Client: The target is an XRE family transcriptional regulator from Opitutaceae: MASKKDPRTPAQIKLAKQLGAAIAEARKKAGLSQDELAYRCGLHRAYMGFVEQGRYSITVATLVQVCSELDAKPSEILDEIGH

My starting minibinder is: SNNLSPEEYPEIMMRLLGLMKGDKEGFLKLLKNNGVDVEVSSSESDNEIYAKGFVAFYKIVAEKAPYLFDKEEILEFLKDYPEELQEVAKRLLQ

A model of the two together, with the target as the first chain:
Amino acid sequence: MASKKDPRTPAQIKLAKQLGAAIAEARKKAGLSQDELAYRCGLHRAYMGFVEQGRYSITVATLVQVCSELDAKPSEILDEIGH
Amino acid sequence: SNNLSPEEYPEIMMRLLGLMKGDKEGFLKLLKNNGVDVEVSSSESDNEIYAKGFVAFYKIVAEKAPYLFDKEEILEFLKDYPEELQEVAKRLLQ
Repeated sequence: MASKKDPRTPAQIKLAKQLGAAIAEARKKAGLSQDELAYRCGLHRAYMGFVEQGRYSITVATLVQVCSELDAKPSEILDEIGH
Repeated sequence: SNNLSPEEYPEIMMRLLGLMKGDKEGFLKLLKNNGVDVEVSSSESDNEIYAKGFVAFYKIVAEKAPYLFDKEEILEFLKDYPEELQEVAKRLLQ
């Protein structure tokens, strides 16, 4: 792992991974590759892979943007992971 | 803004990289909105400007949140960009 020390708590890491997996499911249902979705959102091609793996915590603003490209609501994504 | 949180750094970096594909005005604006003013000379190519701004942001990330990225990861992000941009970035990271 290239990073030195992740300051996130185990609960925060778990949430990021759960959210990332739910985003990945929604993306696959929409028929979009990670690269295509990142491009539509104005983000580098690596971004979606990192978010879907839970490496980074997605911001609310970007979650809304990503969901709009997936024709999904952020509330639906959060419901899938129990939130 | 003045209250930039390290939690936002990965997303800002990825948006900067997206803008470096040809949106210089957006690139400079995003940097300025996050407290990075890039001095631009009429003699500089777009690739030089992109490399300067991206490395300036990376140095803030490396100082405040070194756990997010290391130098080799950010150079890997640049592999699909023009060689001039990569060369300038490598020089600035020395």

Where do they meet?

Consultant: All structures and binding changes here are computed, not measured. The binder's first helix lies against target Leu43, His44, Tyr47, Phe50 and Tyr56, with hydrogen bonds to Thr59, Thr62 and Gln65. A binder loop reaches the target's N-terminal stretch, and binder Glu73 and Asp80 form salt bridges with target Arg55 and Arg45, respectively.

Client: The first round changes the binder's glutamate 7 to threonine and glutamate 73 to aspartate. Is it predicted to bind worse than the start?

Consultant: Yes, far worse. Binder Thr7 gives up a faint touch on target Ser57. Asp73, in the fourth helix, keeps the bridge to target Arg55 and meets Phe50, but the pose shifts, and binder Met14 loses its backbone hydrogen bond with target His44. The shorter acid may pull the binder out of position, though either mutation could be responsible.

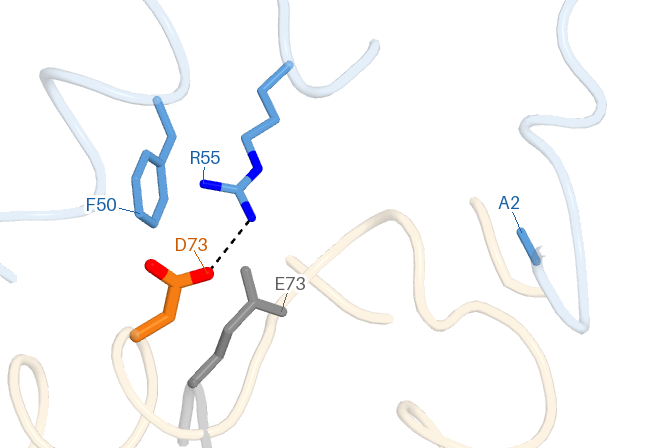
Glutamate 73 to aspartate near target Phe50 and Arg55, with the old side chain gray, the new one orange and target residues blue. Each close-up shows one of several predicted models, with close polar atoms joined by dashes; the text counts only contacts that most of the models share.

Client: Are glutamate 7 to aspartate and tyrosine 67 to methionine likely to strengthen binding?

Consultant: No, they are predicted to weaken it. Binder Asp7 has no steady contact, while Met67, in the loop, lies against target Lys5 and Pro7 as tyrosine does. A flat ring may fit there better than a flexible chain, but the contacts leave the loss unexplained.

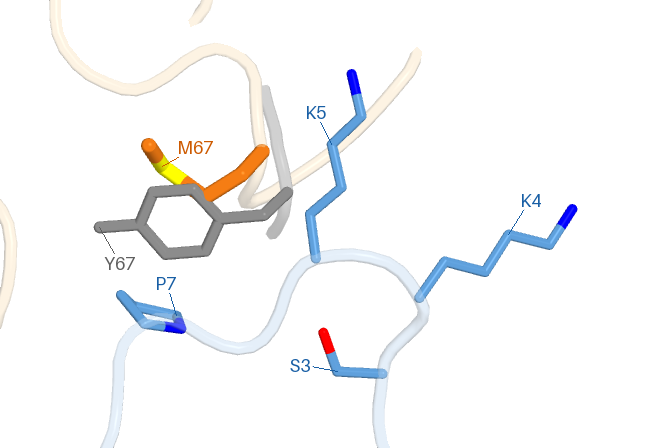
Tyrosine 67 to methionine beside target Lys4, Lys5 and Pro7.

Client: With proline 10 to glutamate and glutamate 11 to glutamine, should I expect better or worse binding?

Consultant: Much worse, with no reliable placement predicted. In the starting binder, Pro10 rests on target Tyr56, and Glu11 hydrogen bonds to target Thr59 and Thr62. Those hydroxyls may prefer a carboxylate to an amide, or a charge may sit badly against Tyr56.

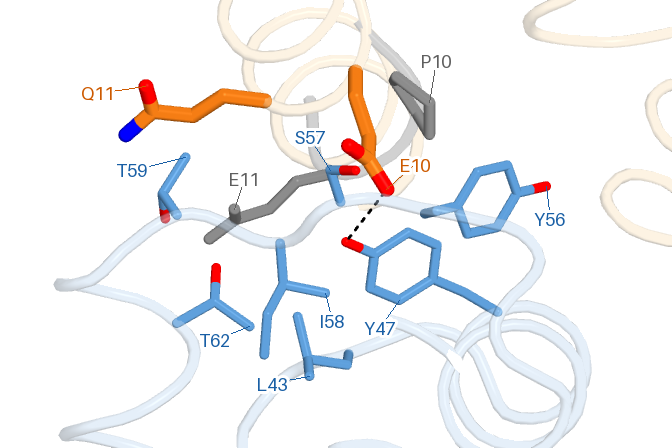
Glutamate 11 to glutamine and proline 10 to glutamate near target Tyr56, Thr59 and Thr62.

Client: Would methionine 14 to tyrosine with arginine 15 to tryptophan mature the predicted affinity?

Consultant: No, it erodes sharply, and the pose becomes uncertain. Binder Met14 nestles among target His44, Tyr47 and Phe50. Binder Arg15 hydrogen bonds to target Thr62, Gln65 and the Cys41 backbone, a network that tryptophan probably cannot reproduce.

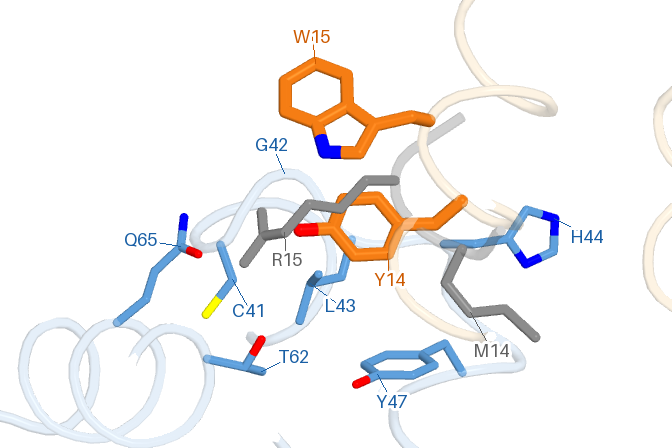
Methionine 14 to tyrosine and arginine 15 to tryptophan near target Cys41, His44, Tyr47 and Gln65.

Client: I'm thinking about proline 10 to alanine and leucine 30 to lysine. Worth it?

Consultant: Probably, yes. A gain in binding is predicted, and both carry forward in the best design so far. Binder Ala10 touches target Tyr56 just as proline does, and position 30, in the second helix, is off the interface before and after. Alanine may steady the first helix by restoring a backbone NH, but the contacts don't reveal the cause.

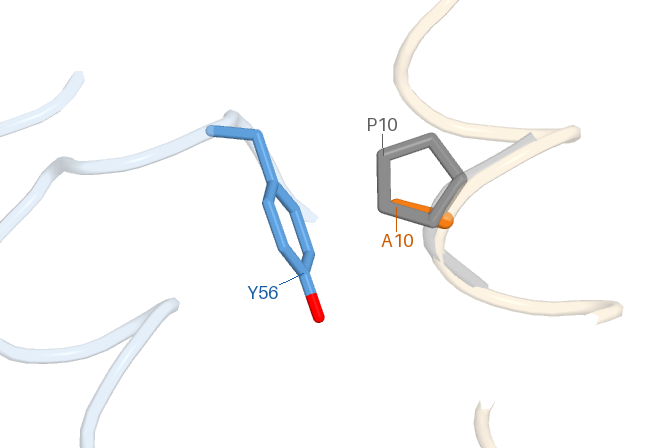
Proline 10 to alanine beside target Tyr56.

Client: Do methionine 14 to phenylalanine and tyrosine 67 to histidine impair that design's predicted binding?

Consultant: No, it stays about level, so neither is kept. Binder Phe14 retains methionine's contacts and adds target Tyr56, suggesting room for a ring among these aromatics. His67 keeps target Pro7 but loses Lys5 and Asp6, so a gain and a loss could be cancelling.

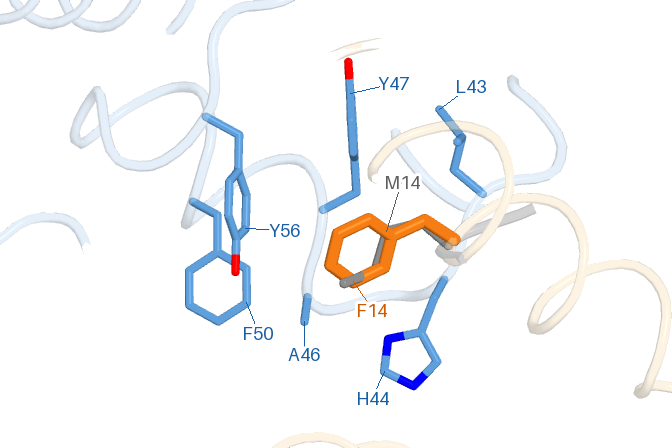
Methionine 14 to phenylalanine among target His44, Tyr47, Phe50 and Tyr56.

Client: Is modelled binding worse after glutamate 11 to leucine and leucine 17 to glutamate?

Consultant: Yes, much worse, and no dependable pose emerges. Leucine cannot make binder Glu11's hydrogen bonds to target Tyr47, Thr59 and Thr62, while glutamate puts a charge where binder Leu17 leans on target His44. Either mismatch might suffice.

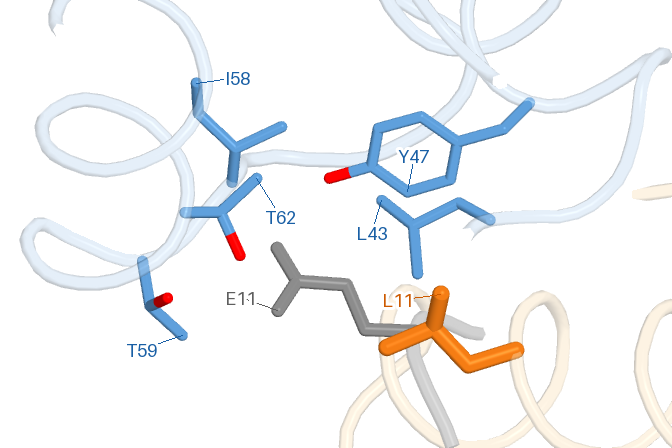
Glutamate 11 to leucine near target Tyr47, Thr59 and Thr62.

Client: Is glutamate 7 to aspartate, paired with glycine 18 to alanine, likely to strengthen binding?

Consultant: Yes, a gain is predicted, and both join the best design so far. Binder position 7 trades contact with target Thr59 for a hydrogen bond to the Ser57 backbone. Binder Gly18 only grazes target Gly42 and His44, whereas alanine sets a methyl against Leu43 and generally favors a helix. Binder Glu11 loses target Tyr47, apparently at little cost. Since Asp7 also appears in an earlier losing pair, its benefit may depend on context, or Ala18 may supply the gain.

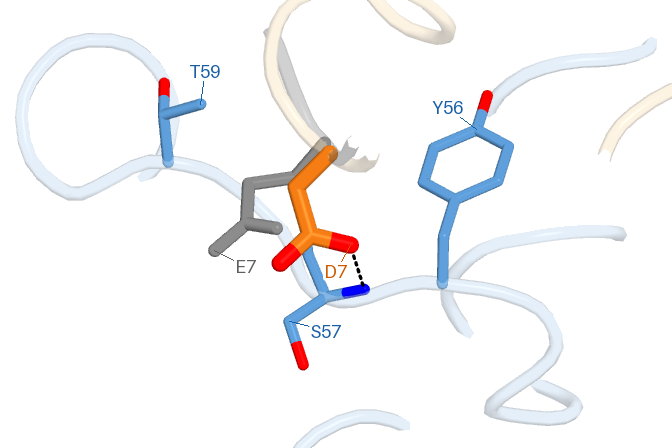
Glutamate 7 to aspartate near target Tyr56, Ser57 and Thr59.

Client: Would asparagine 33 to glutamate with aspartate 37 to glutamate bind better or worse?

Consultant: Neither; the prediction is about the same, and they are left behind. These binder positions, in the second helix and a loop, have no lasting target contact either way. Binder Glu11 regains target Tyr47 without evident benefit.

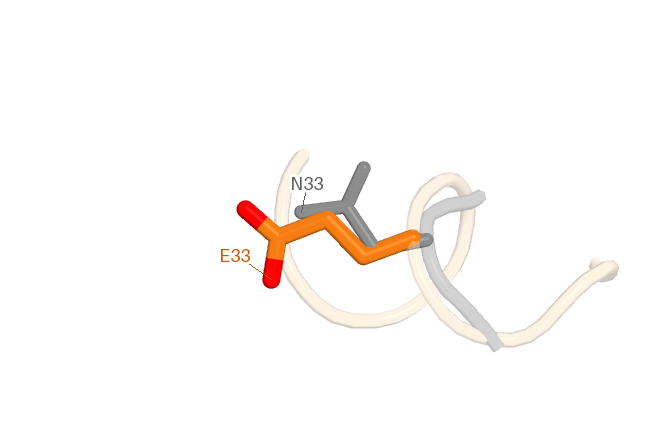
Asparagine 33 to glutamate, with no target residue close enough to draw.

Client: Would alanine 10 to proline with tyrosine 67 to glutamate count as affinity maturation?

Consultant: No, predicted affinity falls steeply. Binder Pro10 still meets target Tyr56, and Glu67 keeps target Lys4, Lys5 and Pro7 but loses Asp6. Binder Asp7 and Leu68 also lose their hydrogen bonds to target Ser57 and Arg55. Proline may disturb the helix, and an acid seems a poor substitute for the ring despite the nearby lysines.

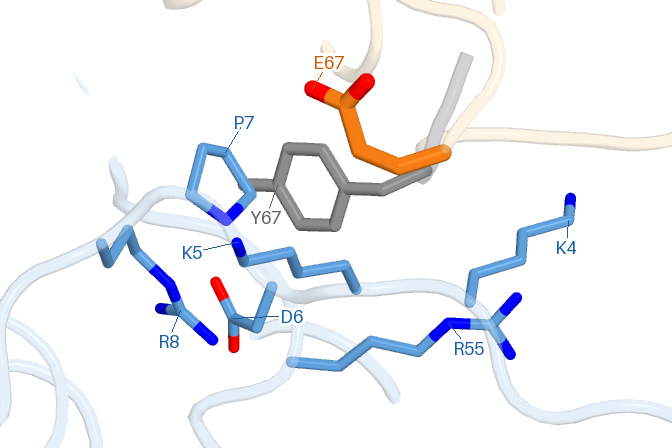
Tyrosine 67 to glutamate near target Lys4, Lys5, Asp6 and Pro7.

Client: Are aspartate 7 to alanine and arginine 15 to leucine worth making?

Consultant: Probably not; binding is predicted to drop heavily, with no trustworthy pose. Neither new side chain can hydrogen bond, so the binder gives up Asp7's link to target Ser57 and Arg15's to Cys41, Thr62 and Gln65. I suspect the arginine matters more, since the starting binder docks without that Ser57 bond.

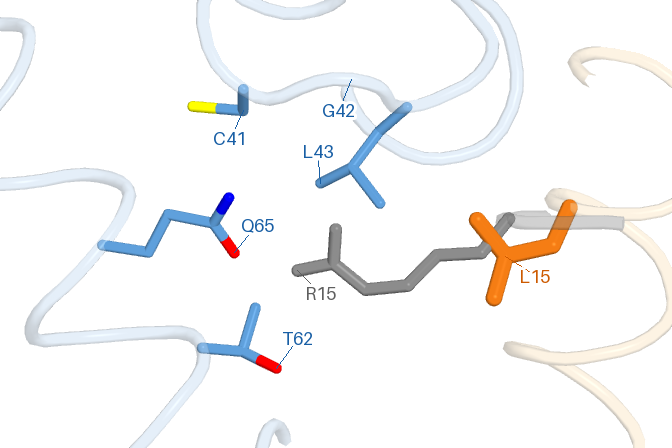
Arginine 15 to leucine near target Cys41, Leu43, Thr62 and Gln65.

Client: Do glutamate 11 to alanine and phenylalanine 69 to threonine impair modelled binding?

Consultant: Yes, severely, leaving the placement unresolved. Alanine removes the binder's carboxylate from target Thr59 and Thr62. In the binder loop, threonine offers much less surface than Phe69, which lies against target Arg55. Both losses may contribute.

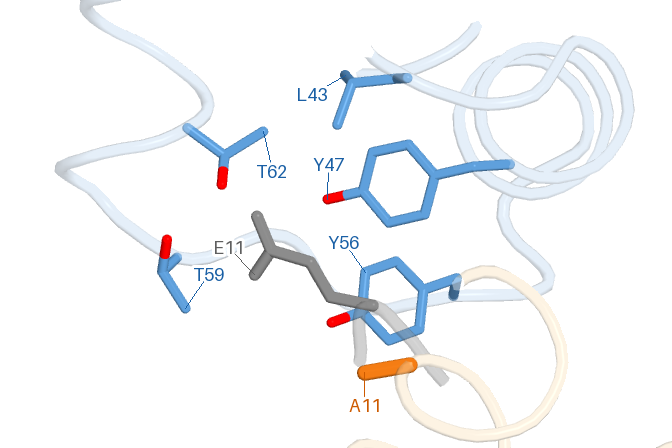
Glutamate 11 to alanine near target Tyr47, Thr59 and Thr62.

Client: With glutamate 11 to aspartate and leucine 17 to phenylalanine, is predicted binding worse than for the best design so far?

Consultant: No, it is about the same, and neither is adopted. Binder Asp11 still touches target Thr59 and hydrogen bonds to Thr62, though its bond to Thr59 goes. Binder Phe17 covers target His44 as leucine does. Keeping an acid at 11 and a hydrophobe at 17 seems sufficient.

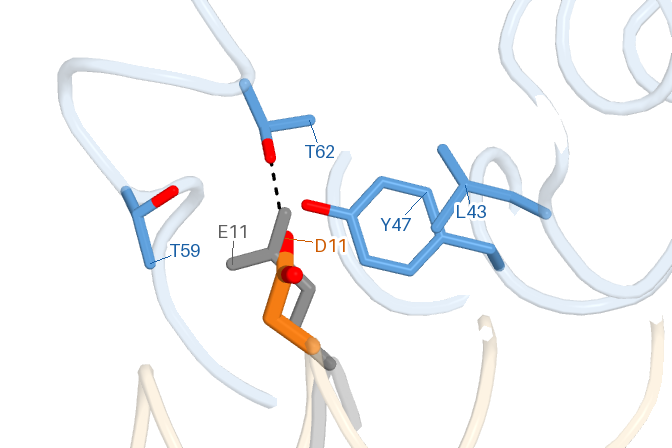
Glutamate 11 to aspartate near target Thr59 and Thr62.

Client: Are alanine 10 to valine and phenylalanine 77 to isoleucine likely to strengthen binding?

Consultant: No, they are predicted to be neutral and aren't retained. Binder Val10 reaches target Tyr47 as well as Tyr56. In the fourth helix, Ile77 loses phenylalanine's contact with target Phe50 and merely brushes His44. Better packing in one place may offset poorer packing in the other.

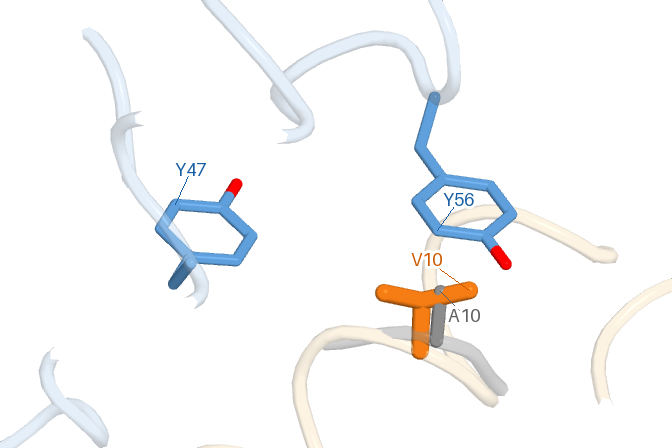
Alanine 10 to valine beside target Tyr47 and Tyr56.

Client: Would glutamate 11 to histidine with tyrosine 81 to asparagine bind better or worse?

Consultant: Worse, by prediction. Binder His11 leaves the target threonines for Leu43 and Gln65, binder Asp7 moves from target Ser57 to Thr59 and Thr62, and binder Arg15 loses target Cys41 and Leu43. Asn81, in a binder loop, gives up only tyrosine's faint touch on target His44, so the rearrangement around histidine looks the likelier cause.

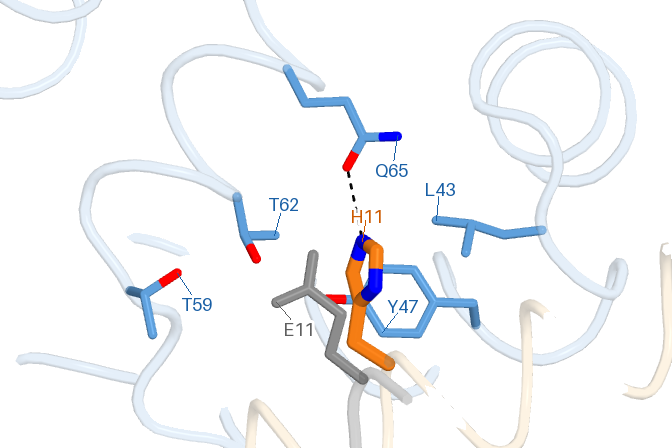
Glutamate 11 to histidine near target Leu43, Thr62 and Gln65.

Client: Would arginine 15 to methionine with leucine 17 to histidine mature the modelled affinity?

Consultant: No, it declines greatly, and no convincing complex forms. Methionine is long but lacks the hydrogen bond donors that binder Arg15 offers target Cys41, Thr62 and Gln65. Histidine also makes the binder's contact with target His44 more polar, which may add to the damage.

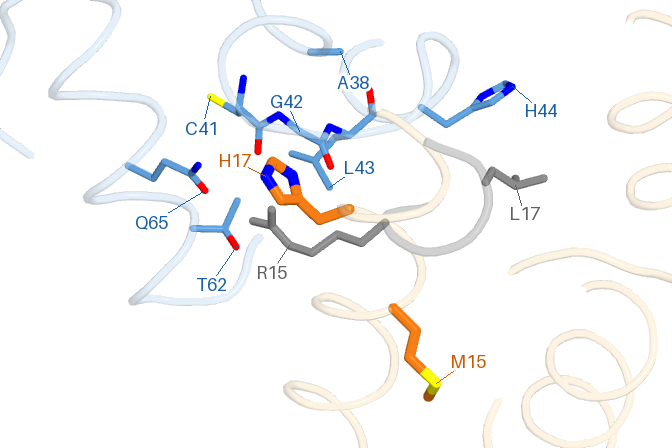
Arginine 15 to methionine and leucine 17 to histidine, laid onto the earlier design's pose near target Cys41, His44, Thr62 and Gln65.

Client: What about leucine 17 to lysine and phenylalanine 69 to glutamate? Worth it?

Consultant: Probably not; a large loss is predicted, with no settled pose. Both put charges on the binder where hydrophobic side chains meet target His44 and Arg55. Glutamate could in principle pair with Arg55, but binder Glu73 already does, and the ring may be more useful.

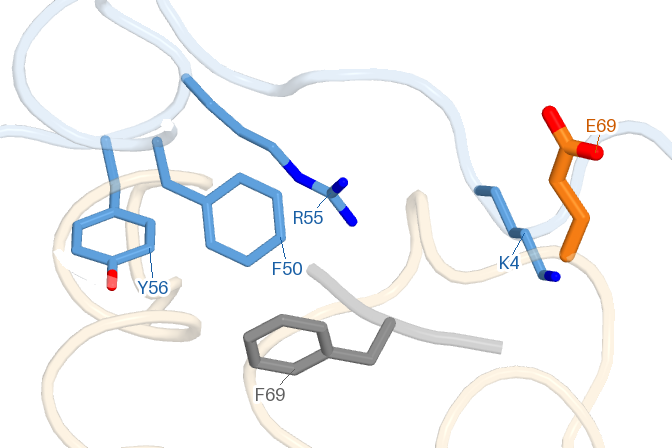
Phenylalanine 69 to glutamate, laid onto the earlier design's pose near target Phe50, Arg55 and Tyr56.

Client: Do aspartate 7 to glutamine and methionine 14 to tyrosine impair predicted binding?

Consultant: No, it is essentially unchanged, so the best design so far stands. Binder Gln7 touches target Ser57 without the hydrogen bond. Binder Tyr14 keeps methionine's contacts and adds packing and a hydrogen bond with target Tyr56. Because tyrosine fits here, tryptophan 15 is the likelier culprit in their earlier round together.

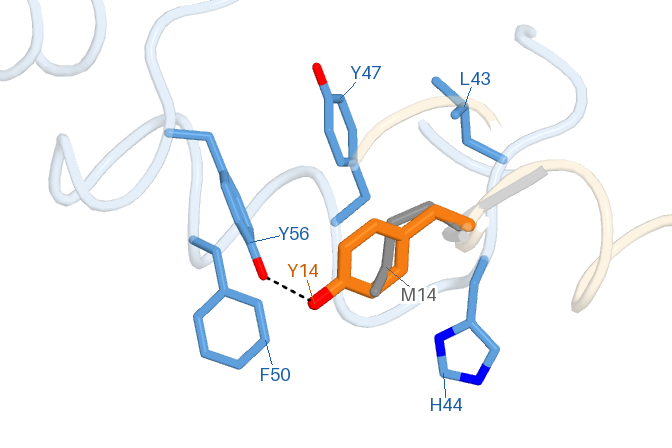
Methionine 14 to tyrosine among target His44, Tyr47, Phe50 and Tyr56.

Client: Is the binder predicted to be worse after methionine 14 to arginine and leucine 68 to tyrosine?

Consultant: Yes, far worse, with no credible placement. Arginine brings a charge among target His44, Tyr47 and Phe50, where uncharged side chains fit. Binder Leu68 hydrogen bonds to target Arg55 through its backbone, and a bulkier residue might disturb that loop. Their effects can't be separated.

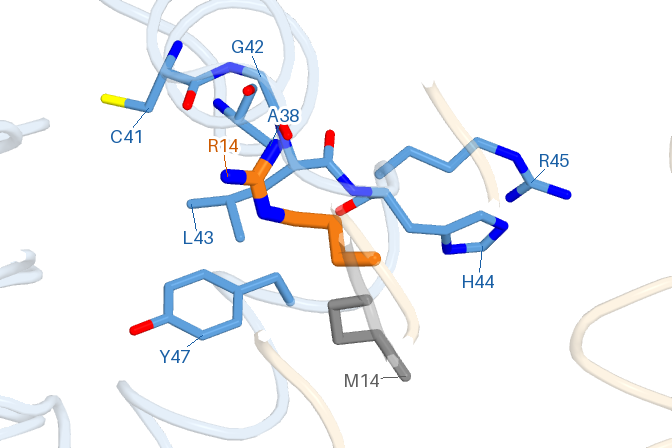
Methionine 14 to arginine, laid onto the earlier design's pose near target His44, Arg45 and Tyr47.

Client: Which design is best overall?

Consultant: The one combining glutamate 7 to aspartate, proline 10 to alanine, glycine 18 to alanine and leucine 30 to lysine. It is predicted to bind far better than the start, with a confidently modelled interface: SNNLSPDEYAEIMMRLLALMKGDKEGFLKKLKNNGVDVEVSSSESDNEIYAKGFVAFYKIVAEKAPYLFDKEEILEFLKDYPEELQEVAKRLLQ

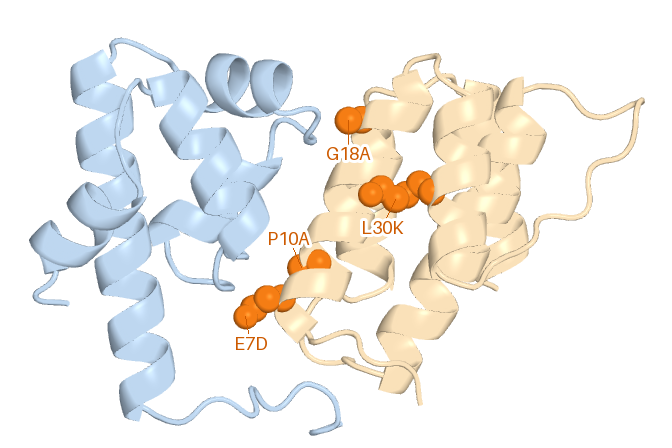
The final complex, with the target pale blue, the binder pale orange and side chains that differ from the start as orange spheres.

Client: So what does this target want from a binder?

Consultant: The predictions favor a first helix with an acid at 11 for target Thr59 and Thr62, and arginine at 15 for target Cys41, Thr62 and Gln65. They favor methionine or an uncharged aromatic at 14, and leucine or phenylalanine at 17 against target His44. Small hydrophobes suit the edges: alanine or valine at 10 by target Tyr56, and alanine at 18 by target Leu43. Binder position 7 accepts aspartate or glutamine.

Beyond that helix, they favor keeping the binder's rings at 67 and 69, against the target's N-terminal stretch and Arg55, and its Glu73 and Asp80 opposite the target arginines. Avoid replacing binder Arg15, removing the acid at 11, restoring proline at 10, or putting charges at 14, 17, 67 or 69. Every round changes a pair of residues, so each single-position preference remains an inference.